Student: The target is a bacterial aminotransferase class III-fold pyridoxal phosphate-dependent enzyme.

Target sequence: MDSVHVGGIGGTFGGNPVACAAALSVLDIMEDEKLPQRAIQIGEKINTMVKGIMNSCPWISGIRGLGAMQGIVIIDKDHEPDKEHTSRIHQYALENGLIMITAGTDGNVIRTLMPLTIRDNELDQSLEILSNALRVP

Starting minibinder: SAEGHRRMRRRYRPASDRALREADQEVRELRRAGRDRDADELEDFVRDARALAEVNLAGMQRLVEEAERNQ

Backbone model:
């Protein structure tokens, strides 16, 4: 039995349940500070925004993650990882004041880095910048 | 309050440090088992989670400083 494939969390880091378990462990430790609830809320807002623009952005293959650590997967017209387009999106966001990281073994994932302490107005502003960045052709 | 925010930060750092060390150990175990793709993916996650932990700690410190200015 392969212990690293516990429970099919689906899509996060290529479906690696060990990585998902580690993220959940960090969230559980802070339960009575309501940080898990905030992380989920942040992740839901990011997911809602991205899914709302996917029809006009065919290079967005999907979004998956846990809580505030969301990954947005970027592909080319042949459905292959698009590292250079990912870099353009990342650079646009950085130039407009949103710090994110690129991730994935093929460099085609935008990883969100919103802190758990982010205020709602700061989160809304960050989502606007991210939405604009994701629209960069 | 400043003390409430300082308490949150004091609890968060050792918890996140411990979780990240455990994940690093899992990366090594995956490599010993020959599961290099799984290890690469977990290594990427640990790097990103470490960066986010530092962002979270900075955010908590900012809240401490704001509370101290407003007291």
């Amino acid at each position: 039995m392969d212990s690293v494939h516990v429970g099919g969390i689906g899509g996060t880091f290529g479906g690696n349940p060990v990585a998902c378990a580690a993220a959940l462990s960090v969230l559980d430790i802070m339960e009575d500070e309501k940080l898990p609830q905030r992380a989920i809320q942040i992740g839901e807002k990011i997911n809602t925004m991205v899914k709302g623009i996917m029809n006009s952005c065919p290079w967005i293959s999907g979004i998956r993650g846990l809580g505030a650590m969301q990954g947005i997967v970027i592909i080319d017209k042949d459905h292959e990882p698009d590292k250079e387009h990912t870099s353009r999106i990342h650079q646009y966001a950085l130039e407009n004041g949103l710090i994110m990281i690129t991730a994935g073994t093929d460099g085609n994932v935008i990883r969100t880095l919103m802190p758990l302490t982010i205020r709602d107005n700061e989160l809304d502003q960050s989502l606007e910048i991210l939405s604009n960045a994701l629209r960069v052709p | 309050s400043a003390e409430g925010h300082r308490r949150m930060r004091r609890r968060y750092r050792p918890a996140s440090d411990r979780a990240l060390r455990e994940a690093d150990q899992e990366v090594r175990e995956l490599r010993r088992a020959g599961r290099d793709r799984d290890a690469d993916e977990l290594e990427d996650f640990v790097r990103d989670a470490r960066a986010l932990a530092e962002v979270n700690l900075a955010g908590m410190q900012r809240l401490v400083e704001e509370a101290e200015r407003n007291q």

Tutor: All structures and binding effects here are computed rather than measured, and may be mistaken.

Student: In the binder's second helix, Asn56 touches target Leu116 and hydrogen-bonds to its backbone, while Gly59 grazes target Thr117. Would ordering glutamine in place of Asn56 and valine in place of Gly59 give me a better binder?

Tutor: No, a far worse one is predicted, with no reliable placement on the target. Both substitutions add bulk beside one target loop, so crowding is plausible.

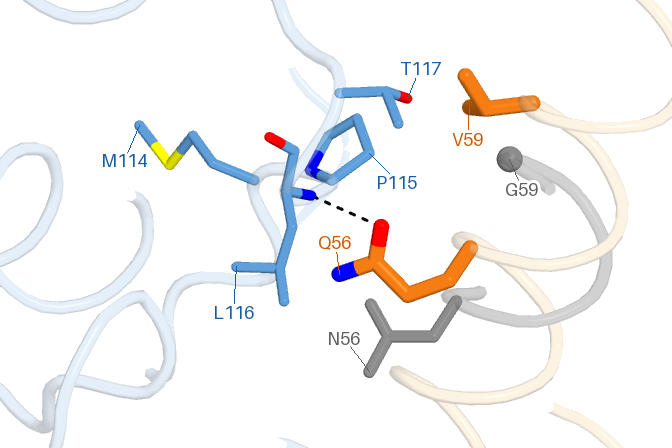
Glutamine 56 and valine 59 near target Leu116 and Thr117, with old side chains gray, new ones orange and target residues blue. These views use one predicted model apiece and draw its polar contacts as dashes; the text goes by what most predictions agree on, which may be fewer bonds.

Student: Tell me whether glutamine in place of Asn56 affects binding by itself.

Tutor: It seems to: predicted binding weakens, and the pose is again uncertain. Glutamine keeps the amide but adds a carbon, perhaps too much reach for this backbone contact.

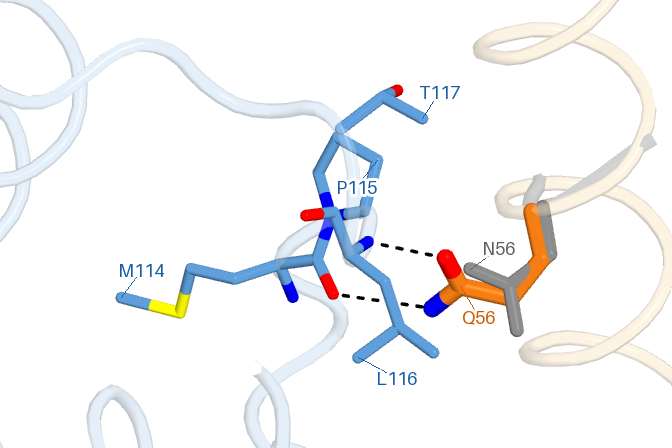
Glutamine in place of Asn56, beside target Pro115 and Leu116.

Student: Nearby Met60 brushes target Leu35 and Thr117. Is the binder improved by leucine in place of Asn56 with lysine in place of Met60?

Tutor: It appears not; modelled binding worsens greatly, with no dependable pose. Leucine's side chain cannot hydrogen-bond to Leu116, though the lysine may share the blame.

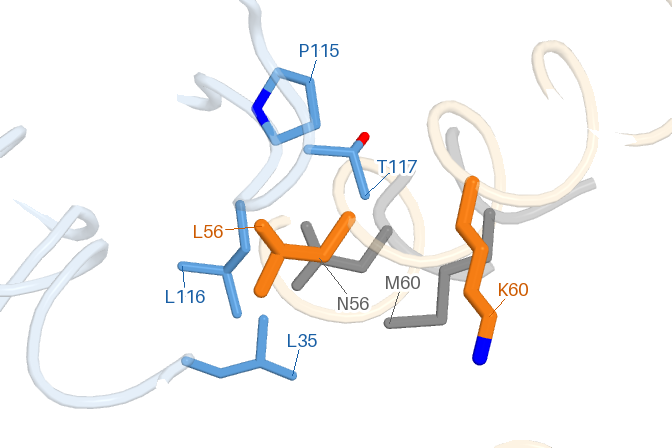
Leucine 56 and lysine 60 overlaid on the earlier pose, near target Leu35, Leu116 and Thr117.

Student: In the first helix, Arg11 rests on target Met30 and forms salt bridges with Asp32 and Glu33, while Ala15 meets target Ile29. Consider tyrosine in place of Arg11 and isoleucine in place of Ala15. Do they raise, lower or preserve binding?

Tutor: They lower it sharply in the prediction, and no convincing pose emerges. Tyrosine gives up the charge pairing, and isoleucine may overfill a close contact.

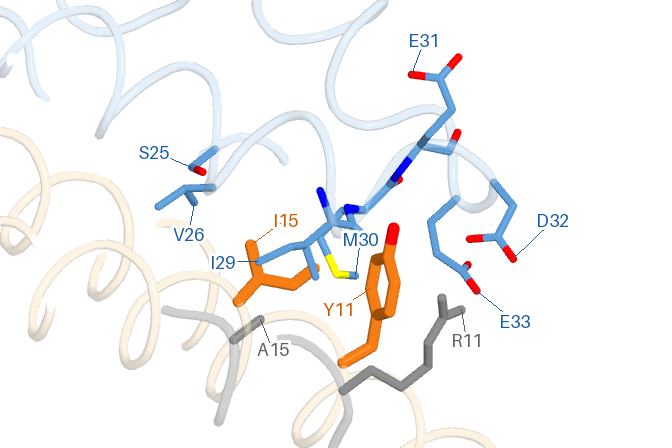
Tyrosine 11 and isoleucine 15 overlaid on the earlier pose, facing target Ile29, Met30, Asp32 and Glu33.

Student: In the second helix, Asp44 hydrogen-bonds to the backbone of target Gly104, and Phe45 nestles against target Phe13, Ala19, Ala23 and Met69. Would asparagine in place of Asp44 and histidine in place of Phe45 give a better binder?

Tutor: No, a roughly equivalent one is predicted, so the baseline, our best design so far, stays. The binder shifts and loses contacts with target Val18 and Ala19. Asn44 only skims Gly104 and Thr105, and His45 skims target Arg111. These sparser contacts don't explain the even result.

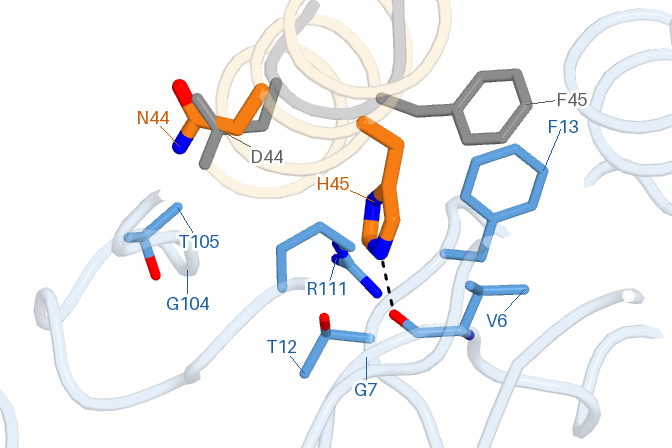
Asparagine 44 and histidine 45 near target Phe13, Gly104 and Arg111.

Student: Tell me whether proline in place of the salt-bridging Arg11, with leucine in place of Phe45, affects binding.

Tutor: It seems to: computed binding weakens drastically, leaving the pose unresolved. Proline removes the charge and tends to disrupt helices, but its effect can't be separated from the leucine's.

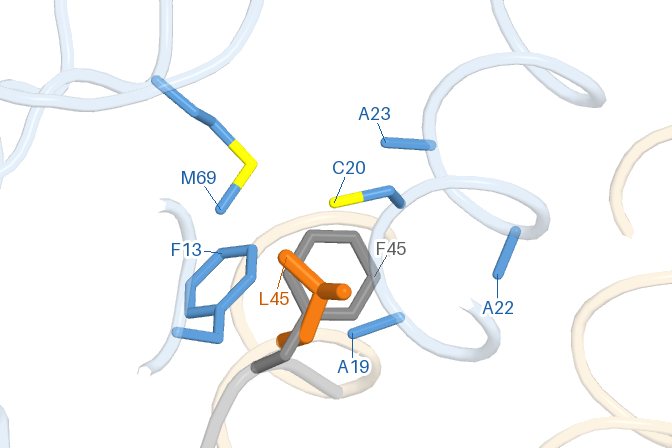
Leucine in place of Phe45, overlaid on the earlier pose near target Phe13, Ala19 and Met69.

Student: Leu52, in the second helix, lies against target Met69 and Leu113. Is the binder improved by tyrosine in place of Leu52?

Tutor: It appears so, by a large predicted margin, and this becomes the baseline. Tyr52 keeps both contacts, reaches target Met114 and hydrogen-bonds to its backbone. The ring probably covers more nonpolar surface while the hydroxyl anchors it.

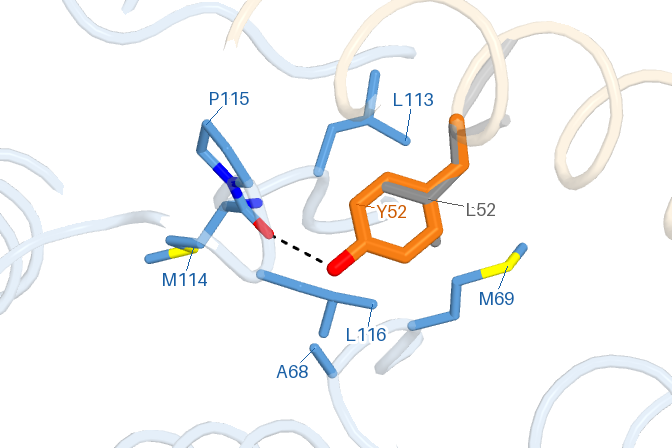
Tyrosine in place of Leu52, among target Met69, Leu113 and Met114.

Student: Ala19, in the first helix, touches target Val26. Consider phenylalanine in place of Ala19 and tyrosine in place of Asn56, the partner of Leu116. What happens to binding?

Tutor: It is expected to fall steeply, with no trustworthy pose. Either ring could be too large for its space.

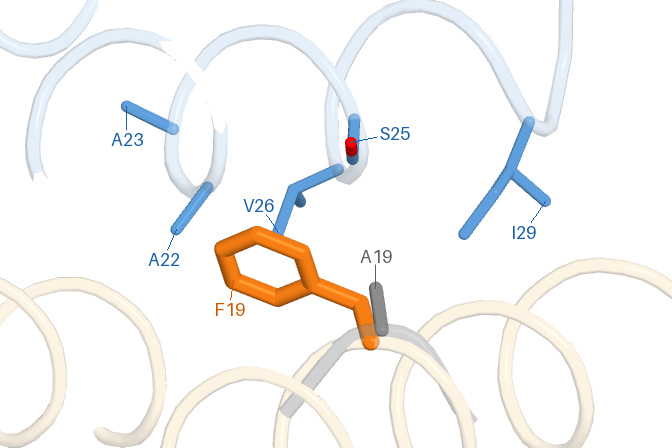
Phenylalanine in place of Ala19, overlaid on the earlier pose near target Ala22 and Val26.

Student: With Tyr52 present, Asn56 still bonds to Leu116. Would glutamine in place of Asn56 now give me a better binder?

Tutor: No, a much worse one is predicted. Gln56 bonds to the backbones of both Met114 and Leu116, but Tyr52 loses its hold on Met114, and binder Ala49 leaves Met69. The longer side chain seems to compete with the tyrosine, so an added hydrogen bond can cost a better one.

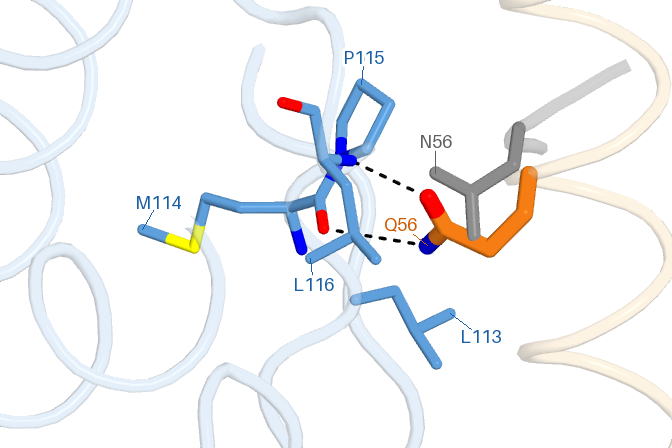
Glutamine in place of Asn56, alongside target Met114, Pro115 and Leu116.

Student: In the second helix, Glu41 grazes target Phe13, and Glu66 forms a salt bridge with target Arg119. Tell me whether arginine in place of Glu41 and aspartate in place of Glu66 affect binding.

Tutor: They don't appear to in the model, so the baseline stands. Arg41 finds no lasting partner, and the shorter Asp66 hardly reaches Arg119. A new salt bridge from binder Arg62 to target Glu122 may compensate.

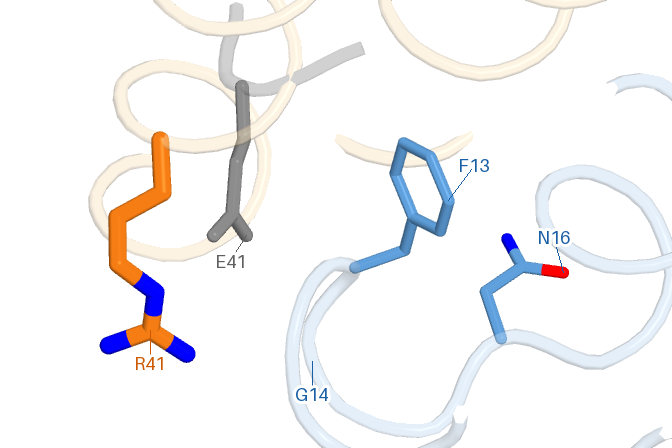
Arginine in place of Glu41, near target Phe13 and Asn16.

Student: Tyr12, in the first helix, leans on target Met30, while Arg35, in the binder's loop, has no regular partner. Is the binder improved by valine in place of Tyr12 and tyrosine in place of Arg35?

Tutor: It appears not; predicted binding worsens severely. Val12 still meets Met30 and Tyr35 stays off the target, so the contacts offer little explanation. Valine's smaller surface or poorer fit in helices might matter.

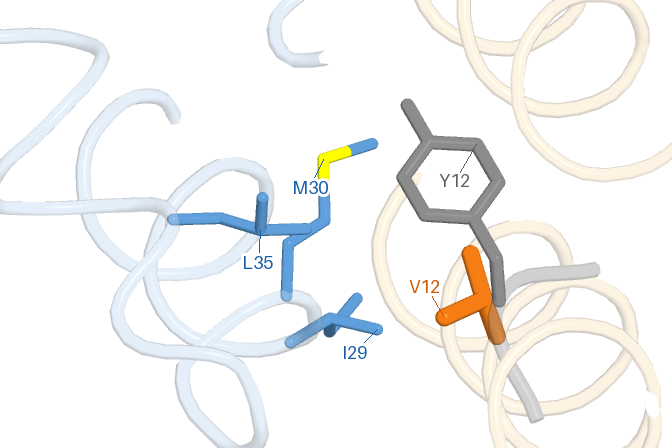
Valine in place of Tyr12, near target Ile29, Met30 and Leu35.

Student: Arg11 pairs with Asp32 and Glu33, and Phe45 touches Phe13 and Met69. Consider phenylalanine in place of Arg11 and valine in place of Phe45. Is binding raised, lowered or preserved?

Tutor: Greatly lowered, by prediction. Phe11 holds no steady contact, Val45 scarcely reaches Met69 and Arg111, and the binder shifts, with its Glu26 leaving target Val18. Losing salt bridges and packing together probably loosens both helices.

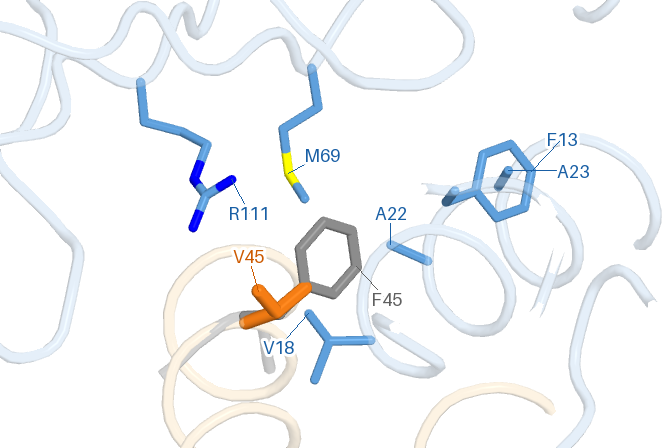
Valine in place of Phe45, near target Phe13, Met69 and Arg111.

Student: In the second helix, Asp48 touches target Ile101 and forms a salt bridge with Arg111, while Ala51 makes no consistent contact. Would serine in place of Asp48 and valine in place of Ala51 give a better binder?

Tutor: Yes, a better one is predicted, and both carry forward. Ser48 hydrogen-bonds to Arg111, and Val51 brushes Leu113. A small neutral group may be easier to bury beside these nonpolar residues, but either substitution could be responsible.

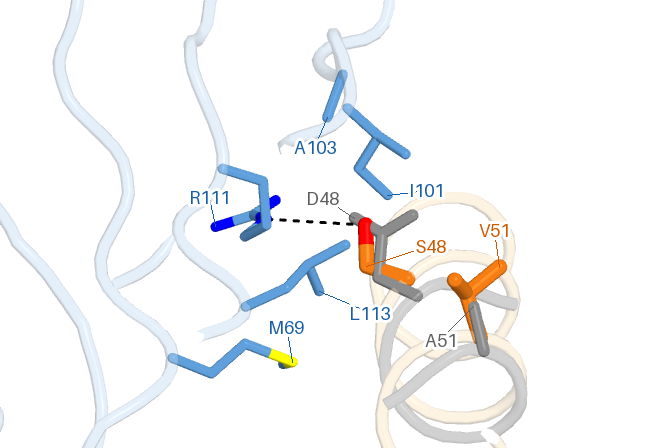
Serine 48 and valine 51 near target Ile101, Arg111 and Leu113.

Student: Tyr12 now touches target Val26 and Met30, and Phe45 touches Phe13, Ala19, Ala23 and Met69. Tell me whether leucine in place of Tyr12 and leucine in place of Phe45 affect binding.

Tutor: They seem to: modelled binding weakens. Leu12 only skims its neighbors, and Leu45 settles against target Cys20 instead. Despite new contacts from binder Ser16 and Met60, flat rings may fit these surfaces better.

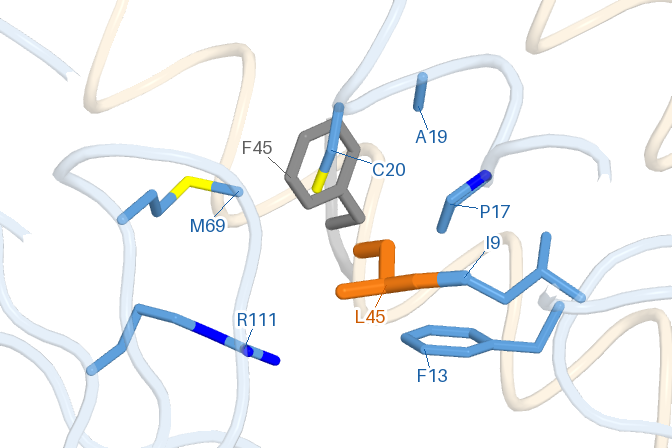
Leucine in place of Phe45, near target Phe13, Cys20 and Met69.

Student: Glu41 now grazes target Ile9, Gly11 and Thr105. Is the binder improved by arginine in place of Glu41 alone?

Tutor: It appears not; the prediction hardly changes, and the baseline stays. Arg41 just brushes Thr105, suggesting the position is too peripheral for its charge to matter.

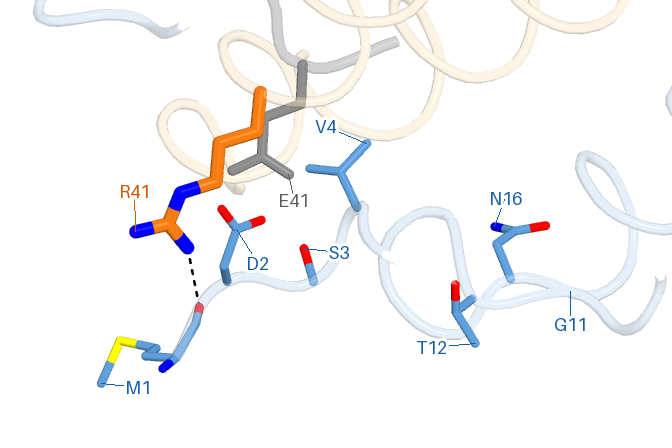
Arginine in place of Glu41, near target Gly11, Thr12 and Asn16.

Student: Pro14, in the first helix, stays clear of the target, and Ala49, in the second, touches Met69. Consider alanine in place of Pro14 and serine in place of Ala49. What do they do to binding?

Tutor: They raise it in the prediction, and both join the baseline. Ala14 has no steady contact, and Ser49 only grazes Met69. Elsewhere Arg11 regains Met30 and Val51 meets Ile101, though Phe45 leaves Ala23. Removing proline may steady the helix, but neither substitution is tested alone.

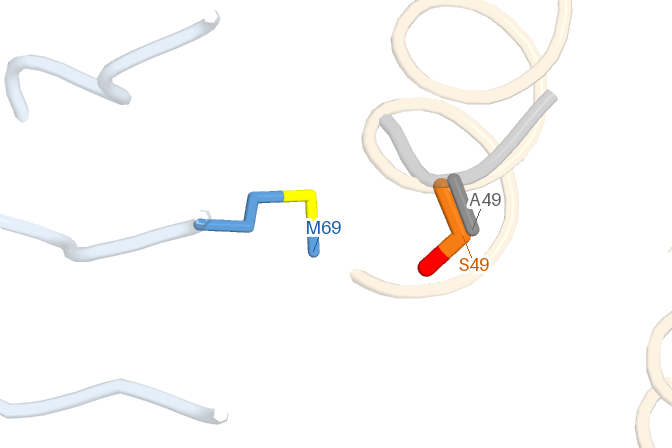
Serine in place of Ala49, beside target Met69.

Student: In the second helix, Asp38 has no lasting contact, and Met60 brushes target Leu35 and Thr117. Would arginine in place of Asp38 and arginine in place of Met60 give a better binder?

Tutor: No, a worse one is predicted. Arg38 bonds to the backbone of target Phe13, Arg60 pairs with Glu33, and binder Arg62 pairs with Glu122. But Arg62 also nears the like-charged Arg119, and binder Met8, Arg11 and Phe45 each lose some packing, which may outweigh the gains.

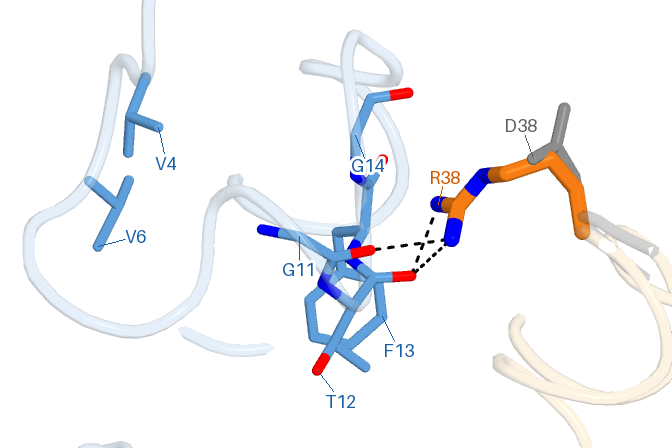
Arginine in place of Asp38, near target Thr12, Phe13 and Gly14.

Student: Which design comes out best overall?

Tutor: The one carrying Ala14, Ser48, Ser49, Val51 and Tyr52. It is predicted to bind far better than the start, with a confidently modelled interface.

Final sequence: SAEGHRRMRRRYRAASDRALREADQEVRELRRAGRDRDADELEDFVRSSRVYAEVNLAGMQRLVEEAERNQ

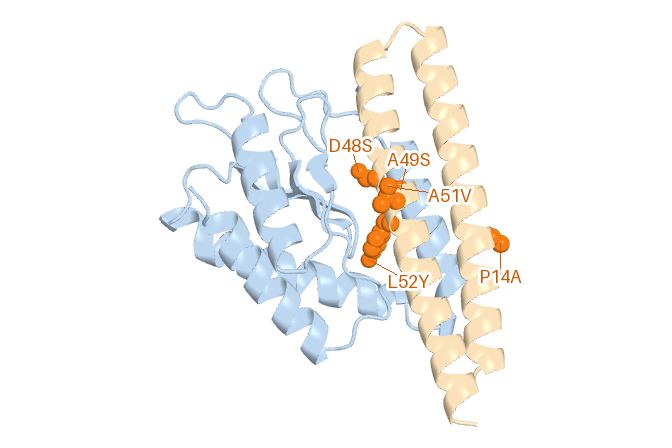
The final complex, with the target pale blue, the binder pale orange and side chains that differ from the start as orange spheres.

Student: So what does this target want from a binder?

Tutor: The predictions most clearly favor tyrosine at binder position 52, covering target Met69 and Leu113 and bonding to the Met114 backbone, and a short asparagine at 56 for the Leu116 backbone.

From paired substitutions, and so less certainly, they favor arginine at 11 facing target Asp32 and Glu33, rings at 12 and 45 against Met30 and Met69, and small residues at 15 and 19. Serine at 48 by target Arg111 goes with valine at 51 on Ile101, and alanine at 14 with serine at 49. Position 41 accepts either charge.

They disfavor lengthening residue 56, putting proline in the first helix, swapping those rings for leucine or valine, and adding polar contacts at the expense of existing packing.